Nanobody designs against primosomal replication protein N

The target was primosomal replication protein N from Betaproteobacteria: MDTNRLTLTGVVAELEALRYTPAGVPLVGLRIRHESQQIEAGAARRVNVEMAAVAIGEMAQRISALPSGSRISVEGFLARKSQQSYQIVLHICSLKTV

The starting nanobody, numbered sequentially along the chain, was: QVQLVESGGGSVQAGGSLRLSCAASGKTSSIANVGWFRQAPGKEREGVAALDLDDGSTYYADSVKGRFTVSLDNAKNTVYLQMNSLKPEDTALYYCAAAERWFFSWDLASKYKYWGQGTQVTVSA

Structure prediction before any mutation:
């Protein structure tokens, strides 16, 4: 069984309004802006990335309540935006404010 | 850098059909989403339908599901809104809009960067 787990720390750069599925499940989309310095092949590298992310259920409610510009640490899994897309979205399963 | 021009509006009796067109020009390769919005007098603008240009997904407001269909003609850089079984409640100024990036809330007007001038649709009882 393959593993699929991503942890990421960053700033909430863009937060969409909380919405509900037809079944009544809360849903929210966001983008997380990450900046860090990494060591790759022995050399320092500055990394900047903006990650599209989504949360559902109680996690959506927690994320939708975050102040603009909040710094967060999240954990979740990666999935395609849809079956026909090669774009990747982080599905958030846990959240800590930092 | 992208211009959108709507056409196809007009007057029709309830039960009739109209097809709206949204012709795009300029840097159209940068567009990721196209949406149709409408605004009736005294009401707020609302999302009607949208097309995700990355994967072809379509989205509809509950009030128009089963009656409206959005489609794309790549060769003409034109998005269509086919409106069937029209009701007086569909009377509004219809706008097409485009965004350069994908987002989850397809009907959120603030995420759309480019807007057309609007085309009037009037449905009489």
């Amino acid at each position: 069984m393959d593993t699929n787990r991503l942890t990421l720390t960053g700033v909430v750069a863009e937060l969409e309004a909380l919405r509900y599925t037809p079944a009544g499940v809360p849903l929210v989309g966001l983008r997380i802006r990450h900046e860090s310095q990494q060591i790759e092949a022995g050399a320092a590298r500055r990394v900047n990335v903006e990650m599209a992310a989504v949360a559902i259920g109680e996690m959506a409610q927690r994320i939708s309540a975050l102040p603009s510009g909040s710094r967060i640490s999240v954990e979740g899994f990666l999935a395609r935006k849809s079956q026909q897309s090669y774009q990747i979205v982080l599905h958030i399963c846990s959240l800590k404010t930092v | 850098q992208v211009q959108l021009v709507e056409s196809g509006g007009g007057s029709v009796q309830a039960g009739g059909s109209l097809r709206l067109s949204c012709a795009a020009s300029g840097k159209t390769s940068s567009i990721a989403n196209v949406g149709w919005f409408r605004q009736a007098p005294g009401k707020e603008r609302e999302g009607v339908a949208a097309l995700d240009l990355d994967d072809g997904s379509t989205y509809y407001a509950d009030s128009v599901k089963g009656r409206f269909t959005v489609s794309l003609d790549n060769a003409k850089n034109t998005v269509y809104l086919q409106m069937n079984s029209l009701k007086p409640e569909d009377t509004a100024l219809y706008y097409c809009a485009a965004a350069e990036r994908w987002f989850f809330s397809w009907d959120l007007a603030s995420k759309y960067k480019y807007w057309g001038q609007g085309t009037q649709v009037t449905v009489s009882a």

However plausible they seem, all structures and binding effects here were computed, not measured.

Round 1 made D55->N in the binder's CDR2, where D55 hydrogen-bonded to target S82 and lay against Q84. The predicted consequence was a loss of binding relative to the starting design, which remained the reference. The variant could not be placed reliably. Asparagine keeps the shape but drops the charge, which may have mattered near target K81.

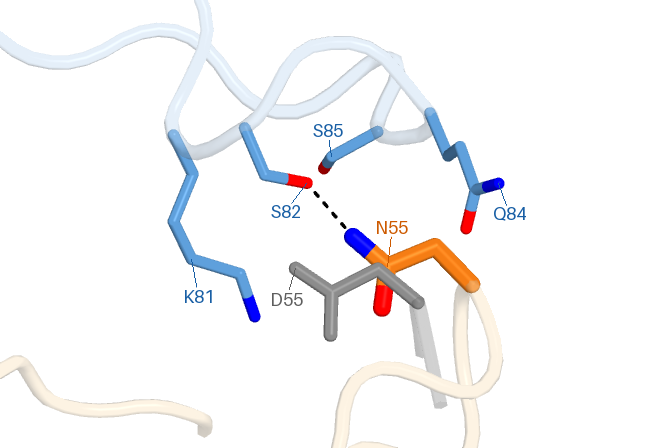
D55->N beside target K81, S82, Q84 and S85, with the old side chain gray, the new one orange and target residues blue. Dashes in these pictures mark polar contacts in a single prediction; some don't hold up in repeat predictions, and the text doesn't count them.

Round 2 tried D52->I, replacing a CDR2 salt bridge to target K81. This was predicted to make the binder less potent and was dropped. No dependable binding mode emerged, possibly because isoleucine offers lysine no polar partner.

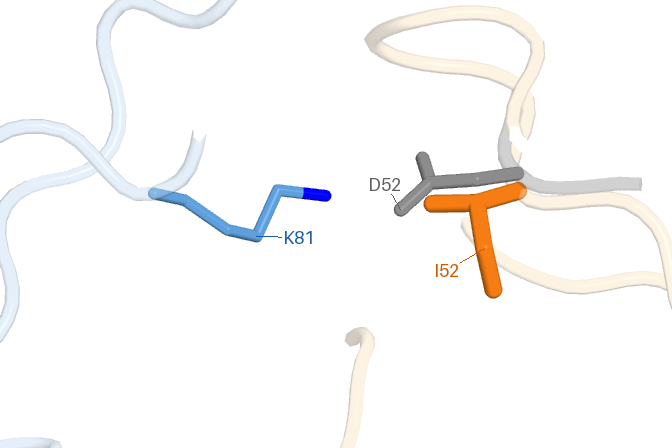
D52->I beside target K81.

Round 3 paired W102->Q and F104->M in CDR3. W102 rested on target K81 and V89, with a backbone hydrogen bond to R31; F104 covered target E16, G29, V54 and V89, with a backbone bond to E16. The pair was predicted to reduce affinity and was discarded. Its placement was uncertain, and flexible chains probably covered this surface less well than rings.

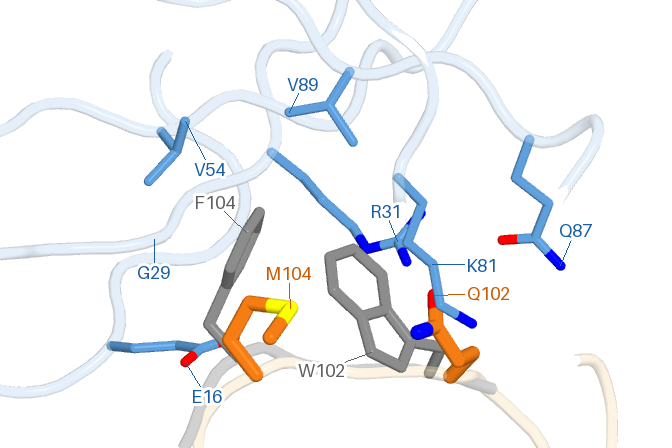
W102->Q and F104->M overlaid on the earlier pose, near target E16, R31, V54 and V89.

Round 4 combined D54->S, R101->K and F104->L. D54 formed a salt bridge with target K81, hydrogen-bonded to S85 and touched Q87. R101 bridged to target E14 and E50 while lying against the like-charged R31, and F104 covered the patch around target G29. The computed verdict was unfavorable, so the reference stood. With no settled pose, the lost acid and lost ring were plausible but unseparated causes.

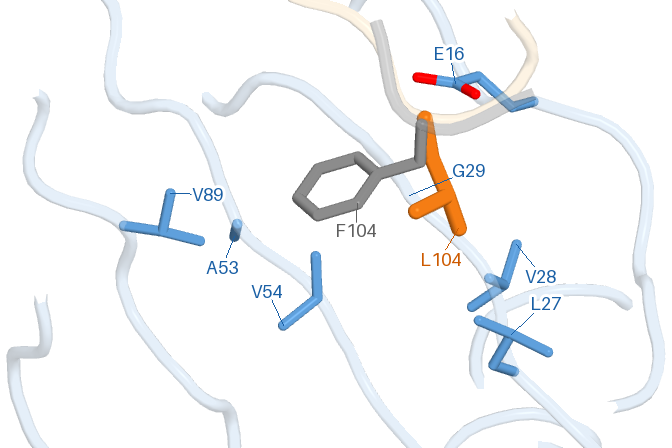
F104->L among target E16, L27, G29, V54 and V89.

Round 5 introduced D54->K, F104->L and S105->F. Besides D54's link to target K81 and F104's ring packing, this affected S105, which hydrogen-bonded to target E16 through side chain and backbone. The complex was predicted to be less stable, and the set was dropped. The geometry was unresolved, though a lysine facing target K81 would be expected to repel it.

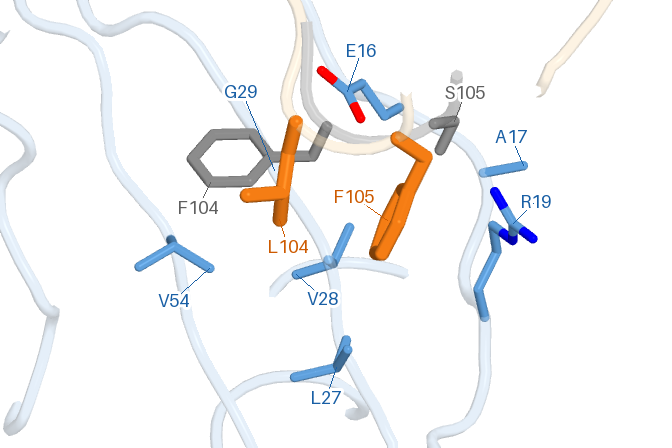
F104->L and S105->F near target E16, A17, R19 and V54.

Round 6 made D52->Y, R101->Y and F104->Y, at positions that engaged target K81, E14 and E50, and the G29 patch, respectively. This form was predicted to grip about as tightly as the reference, which stayed. Y52 leaned on target K81, Y101 on R31, and Y104 on L27, G29 and V54. The original salt bridges at 52 and 101 disappeared, as did W102's bond to target R31. Binder D55 now paired with target K81, and this, with the new packing, may have compensated.

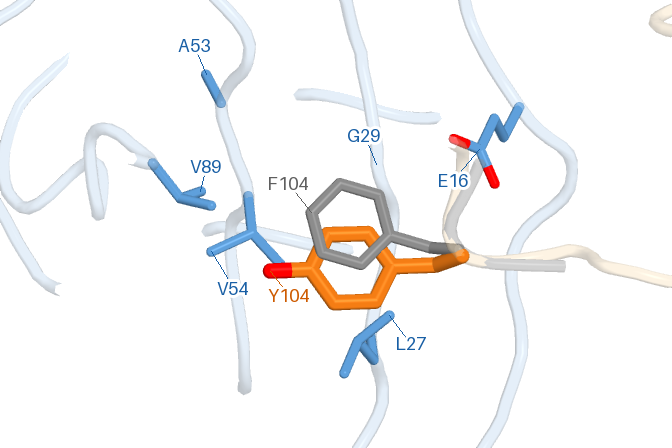
F104->Y among target E16, L27, G29, V54 and V89.

Round 7 tested D54->A, D55->S and S105->R. The aspartates had contacted the target's K81 to Q87 loop, and the serine target E16. The modelled effect on complex formation was a loss, and nothing was kept. No trustworthy pose resulted; removing two acids near target K81 was one possible cause.

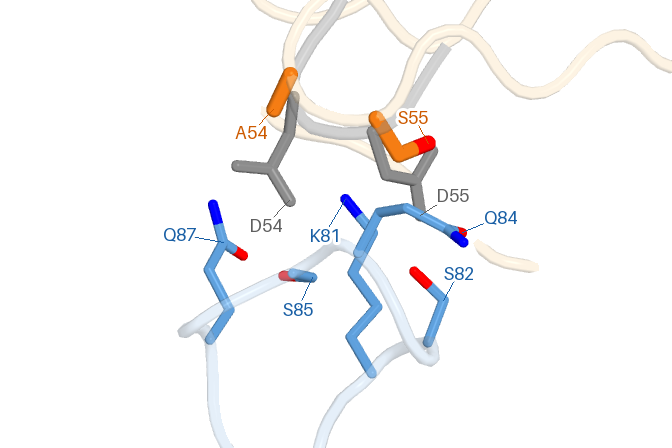
D54->A and D55->S overlaid on the earlier pose, near target K81, S82, Q84, S85 and Q87.

Round 8 made L108->E at a CDR3 position with no consistent target contact. This was predicted to make the binder more potent, and it became the reference. E108 hydrogen-bonded to the backbone of target A17, while binder K111 gained a bond to the backbone of target L15 and packing against E16. The polar side chain may have helped seat this end of the loop.

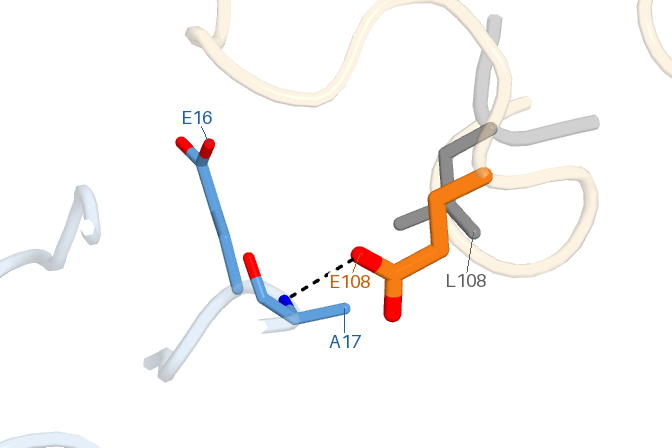
L108->E beside target E16 and A17.

Round 9 combined F104->Y, S105->N and K111->R. F104 then covered target E16, L27, G29, V54 and V89, with backbone bonds to E16 and R19; S105 bonded to target E16, and K111 to the L15 backbone. The combination was predicted to enhance affinity and became the reference. Y104 kept most of the packing, N105 reached the target's A17 backbone and R19, and R111 retained lysine's contacts. Binder W102 gained a hydrogen bond to target Q87, and D54 packed against that residue. The fit may have improved broadly, but no substitution could be credited alone.

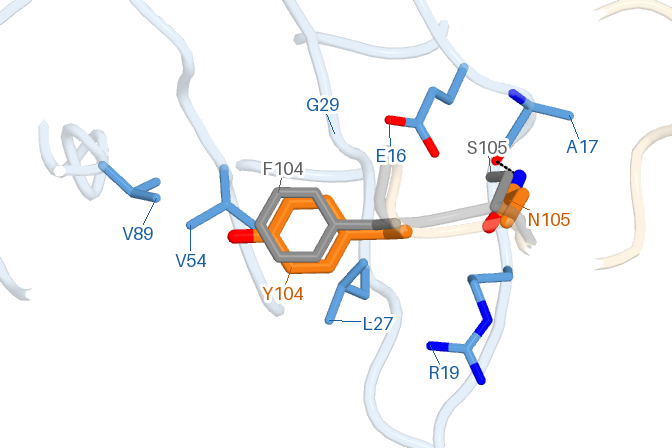
F104->Y and S105->N near target E16, A17, R19, L27 and V54.

Round 10 tried D52->G and Y104->R, replacing the salt bridge to target K81 and the ring over target L27, G29 and V54. The predicted verdict was strongly unfavorable, and the pair was dropped. No clear binding mode remained. Arginine probably suited that largely nonpolar patch poorly, and glycine offered target K81 no side chain.

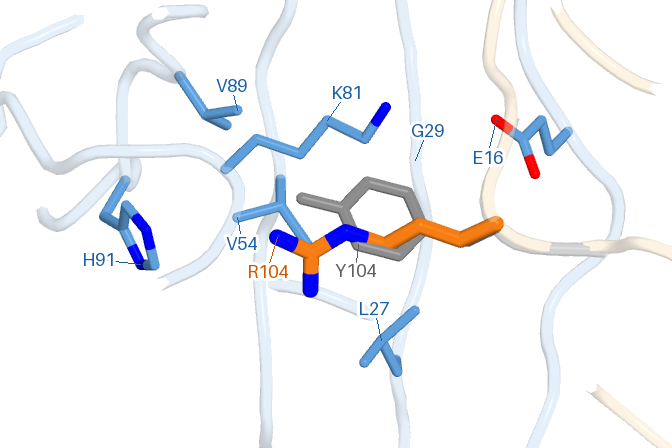
Y104->R overlaid on the earlier pose, near target E16, L27, G29, V54 and V89.

Round 11 made F103->M in CDR3, where the ring lay against target E16. The complex was expected to be less stable, so F103 stayed. Methionine only grazed target E16, suggesting that a broad, flat side chain served better here.

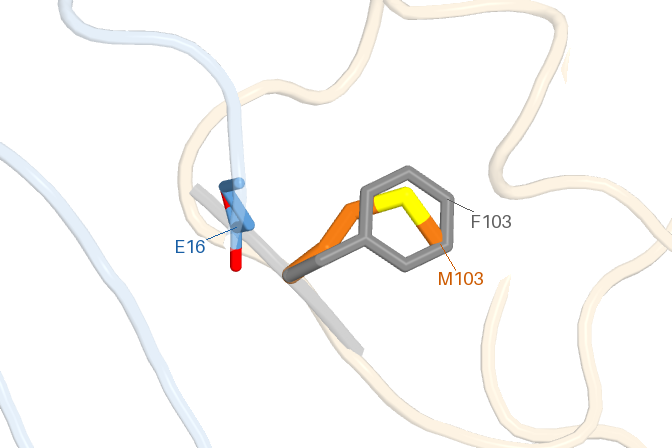
F103->M beside target E16.

Round 12 combined Y104->R, E108->G and R111->G. Y104 covered the target's G29 patch, E108 by now merely sat near the like-charged target E16, and R111 held the target's L15 backbone and touched E16. This form was predicted to grip far less tightly and was discarded. It could not be positioned with confidence. The ring was again lost, and two glycines may also have loosened CDR3.

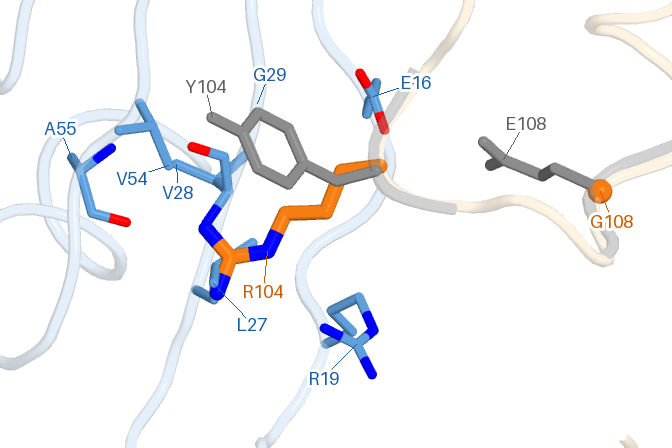
Y104->R and E108->G overlaid on the earlier pose, near target E16, R19, L27 and V54.

Round 13 tested the reversion N105->S. N105 bonded to target E16 and A17 and leaned on R19. The prediction showed little difference in binding, and N105 stayed. Serine kept both bonds and traded the R19 contact for further ones with target E16. Either small polar residue seemed adequate, so asparagine probably did not drive the gain in round 9.

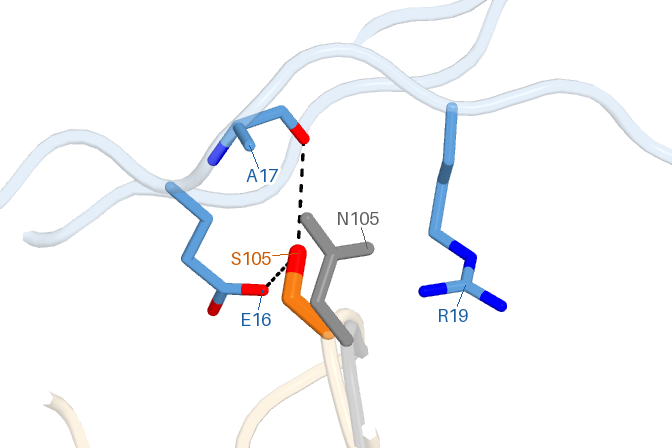
N105->S beside target E16, A17 and R19.

Round 14 made D55->L, F103->L and N105->L. D55 contacted target S82 and Q84, F103 target E16, and N105 target E16, A17 and R19. The set was predicted to leave the binder much less potent and was dropped. No reliable pose was found. Leucine's inability to form side-chain hydrogen bonds may have hurt on these polar surfaces.

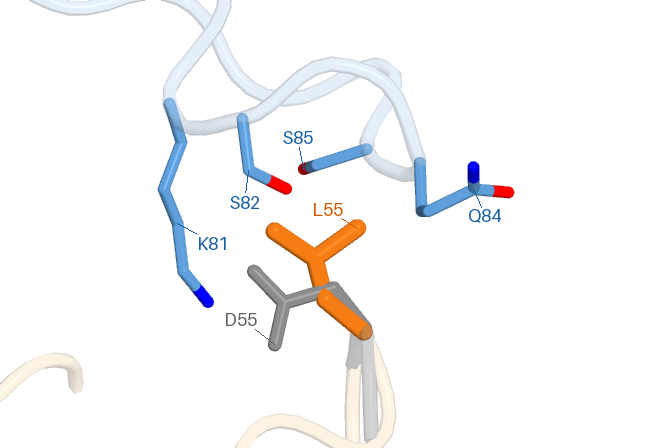
D55->L overlaid on the earlier pose, near target K81, S82, Q84 and S85.

Round 15 paired D52->F and R101->F, replacing salt bridges to target K81 and to target E14 and E50. The pair was predicted to reduce affinity sharply and was not kept. Its pose was undetermined. Lost charge pairing was an incomplete explanation, since tyrosines had been tolerated at both positions in round 6; their hydroxyls or the different background may have mattered.

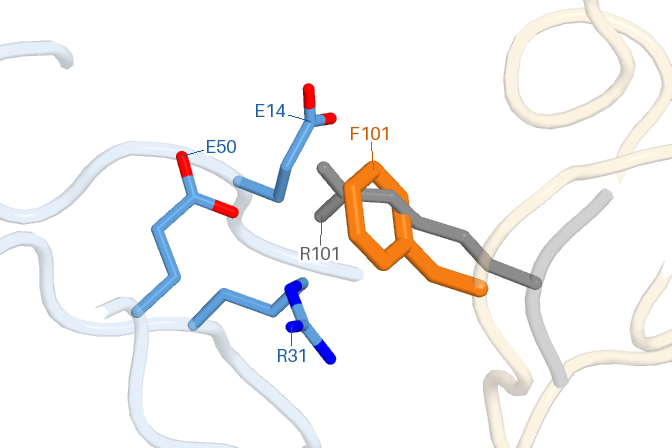
R101->F beside target E14, R31 and E50.

Round 16 made R101->K and F103->Y. R101 bridged to target E14 and E50 beside R31, and F103 rested on target E16. The computed verdict was favorable, and this became the reference. K101 preserved arginine's contacts, while Y103 added a hydrogen bond and packing with target E14. That made the hydroxyl a plausible contributor, although neither substitution was tested alone.

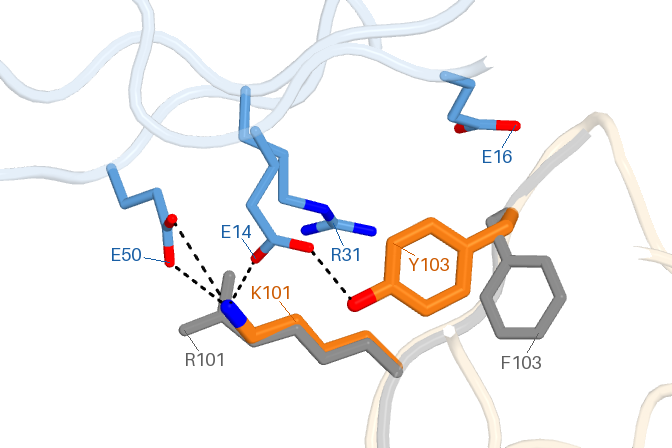
R101->K and F103->Y near target E14, E16, R31 and E50.

Round 17 combined Y103->D, Y104->H and R111->Q. Y103 engaged target E14 and E16, Y104 covered target L27, G29 and V54, and R111 bridged to target E14 and bonded to the L15 backbone. The complex was predicted to be far less stable, and the reference stood. The variant had no well-defined placement. Adding an acid near two target glutamates while removing a positive charge was probably unfavorable, and histidine may have covered less surface.

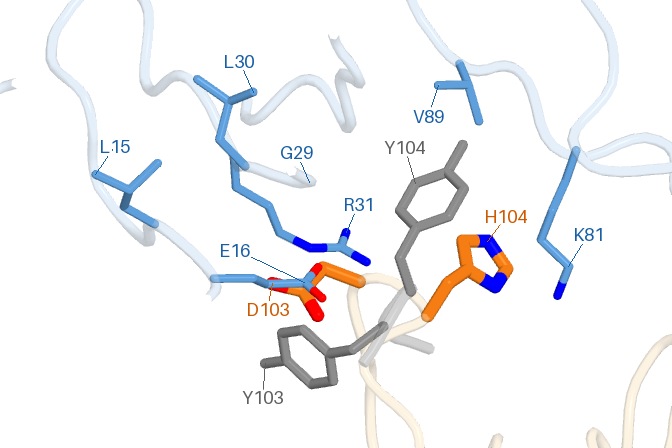
Y103->D and Y104->H overlaid on the earlier pose, near target L15, E16, G29 and R31.

The best design came from round 16 and carried R101->K, F103->Y, F104->Y, S105->N, L108->E and K111->R. It had a confidently modelled interface and was predicted to bind far better than the start: QVQLVESGGGSVQAGGSLRLSCAASGKTSSIANVGWFRQAPGKEREGVAALDLDDGSTYYADSVKGRFTVSLDNAKNTVYLQMNSLKPEDTALYYCAAAEKWYYNWDEASRYKYWGQGTQVTVSA

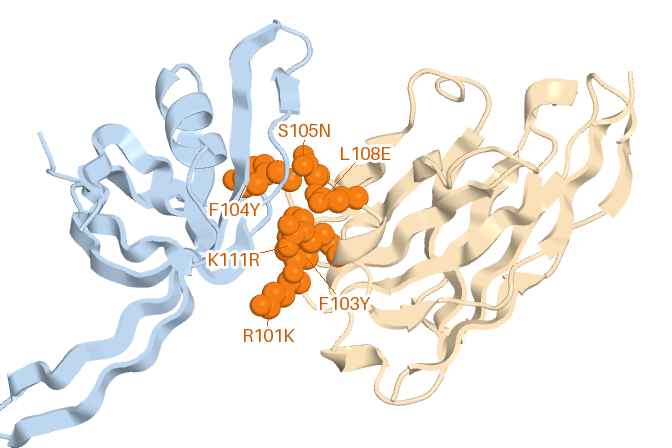
The whole final complex, with the target pale blue, the binder pale orange and side chains differing from the start as orange spheres.

Overall, the predictions favored an acidic CDR2, with binder D52, D54 and D55 facing the target's K81 to Q87 loop. In CDR3 they favored an aromatic core: W102 on target K81 and V89, Y103 on E14 and E16, and Y104 over L27, G29 and V54. Around it, the favored designs had positive side chains at binder 101 and 111 near target E14, a small polar residue at 105, and glutamate at 108, although its direct hydrogen bond did not persist.

The predictions argued against replacing those rings with aliphatic or charged side chains, stripping the CDR2 acids, or placing like charges opposite target K81, E14 and E16. Much of this evidence came from combined substitutions, and the neutral result with tyrosines at binder 52 and 101 suggested that some salt bridges could be traded for other contacts.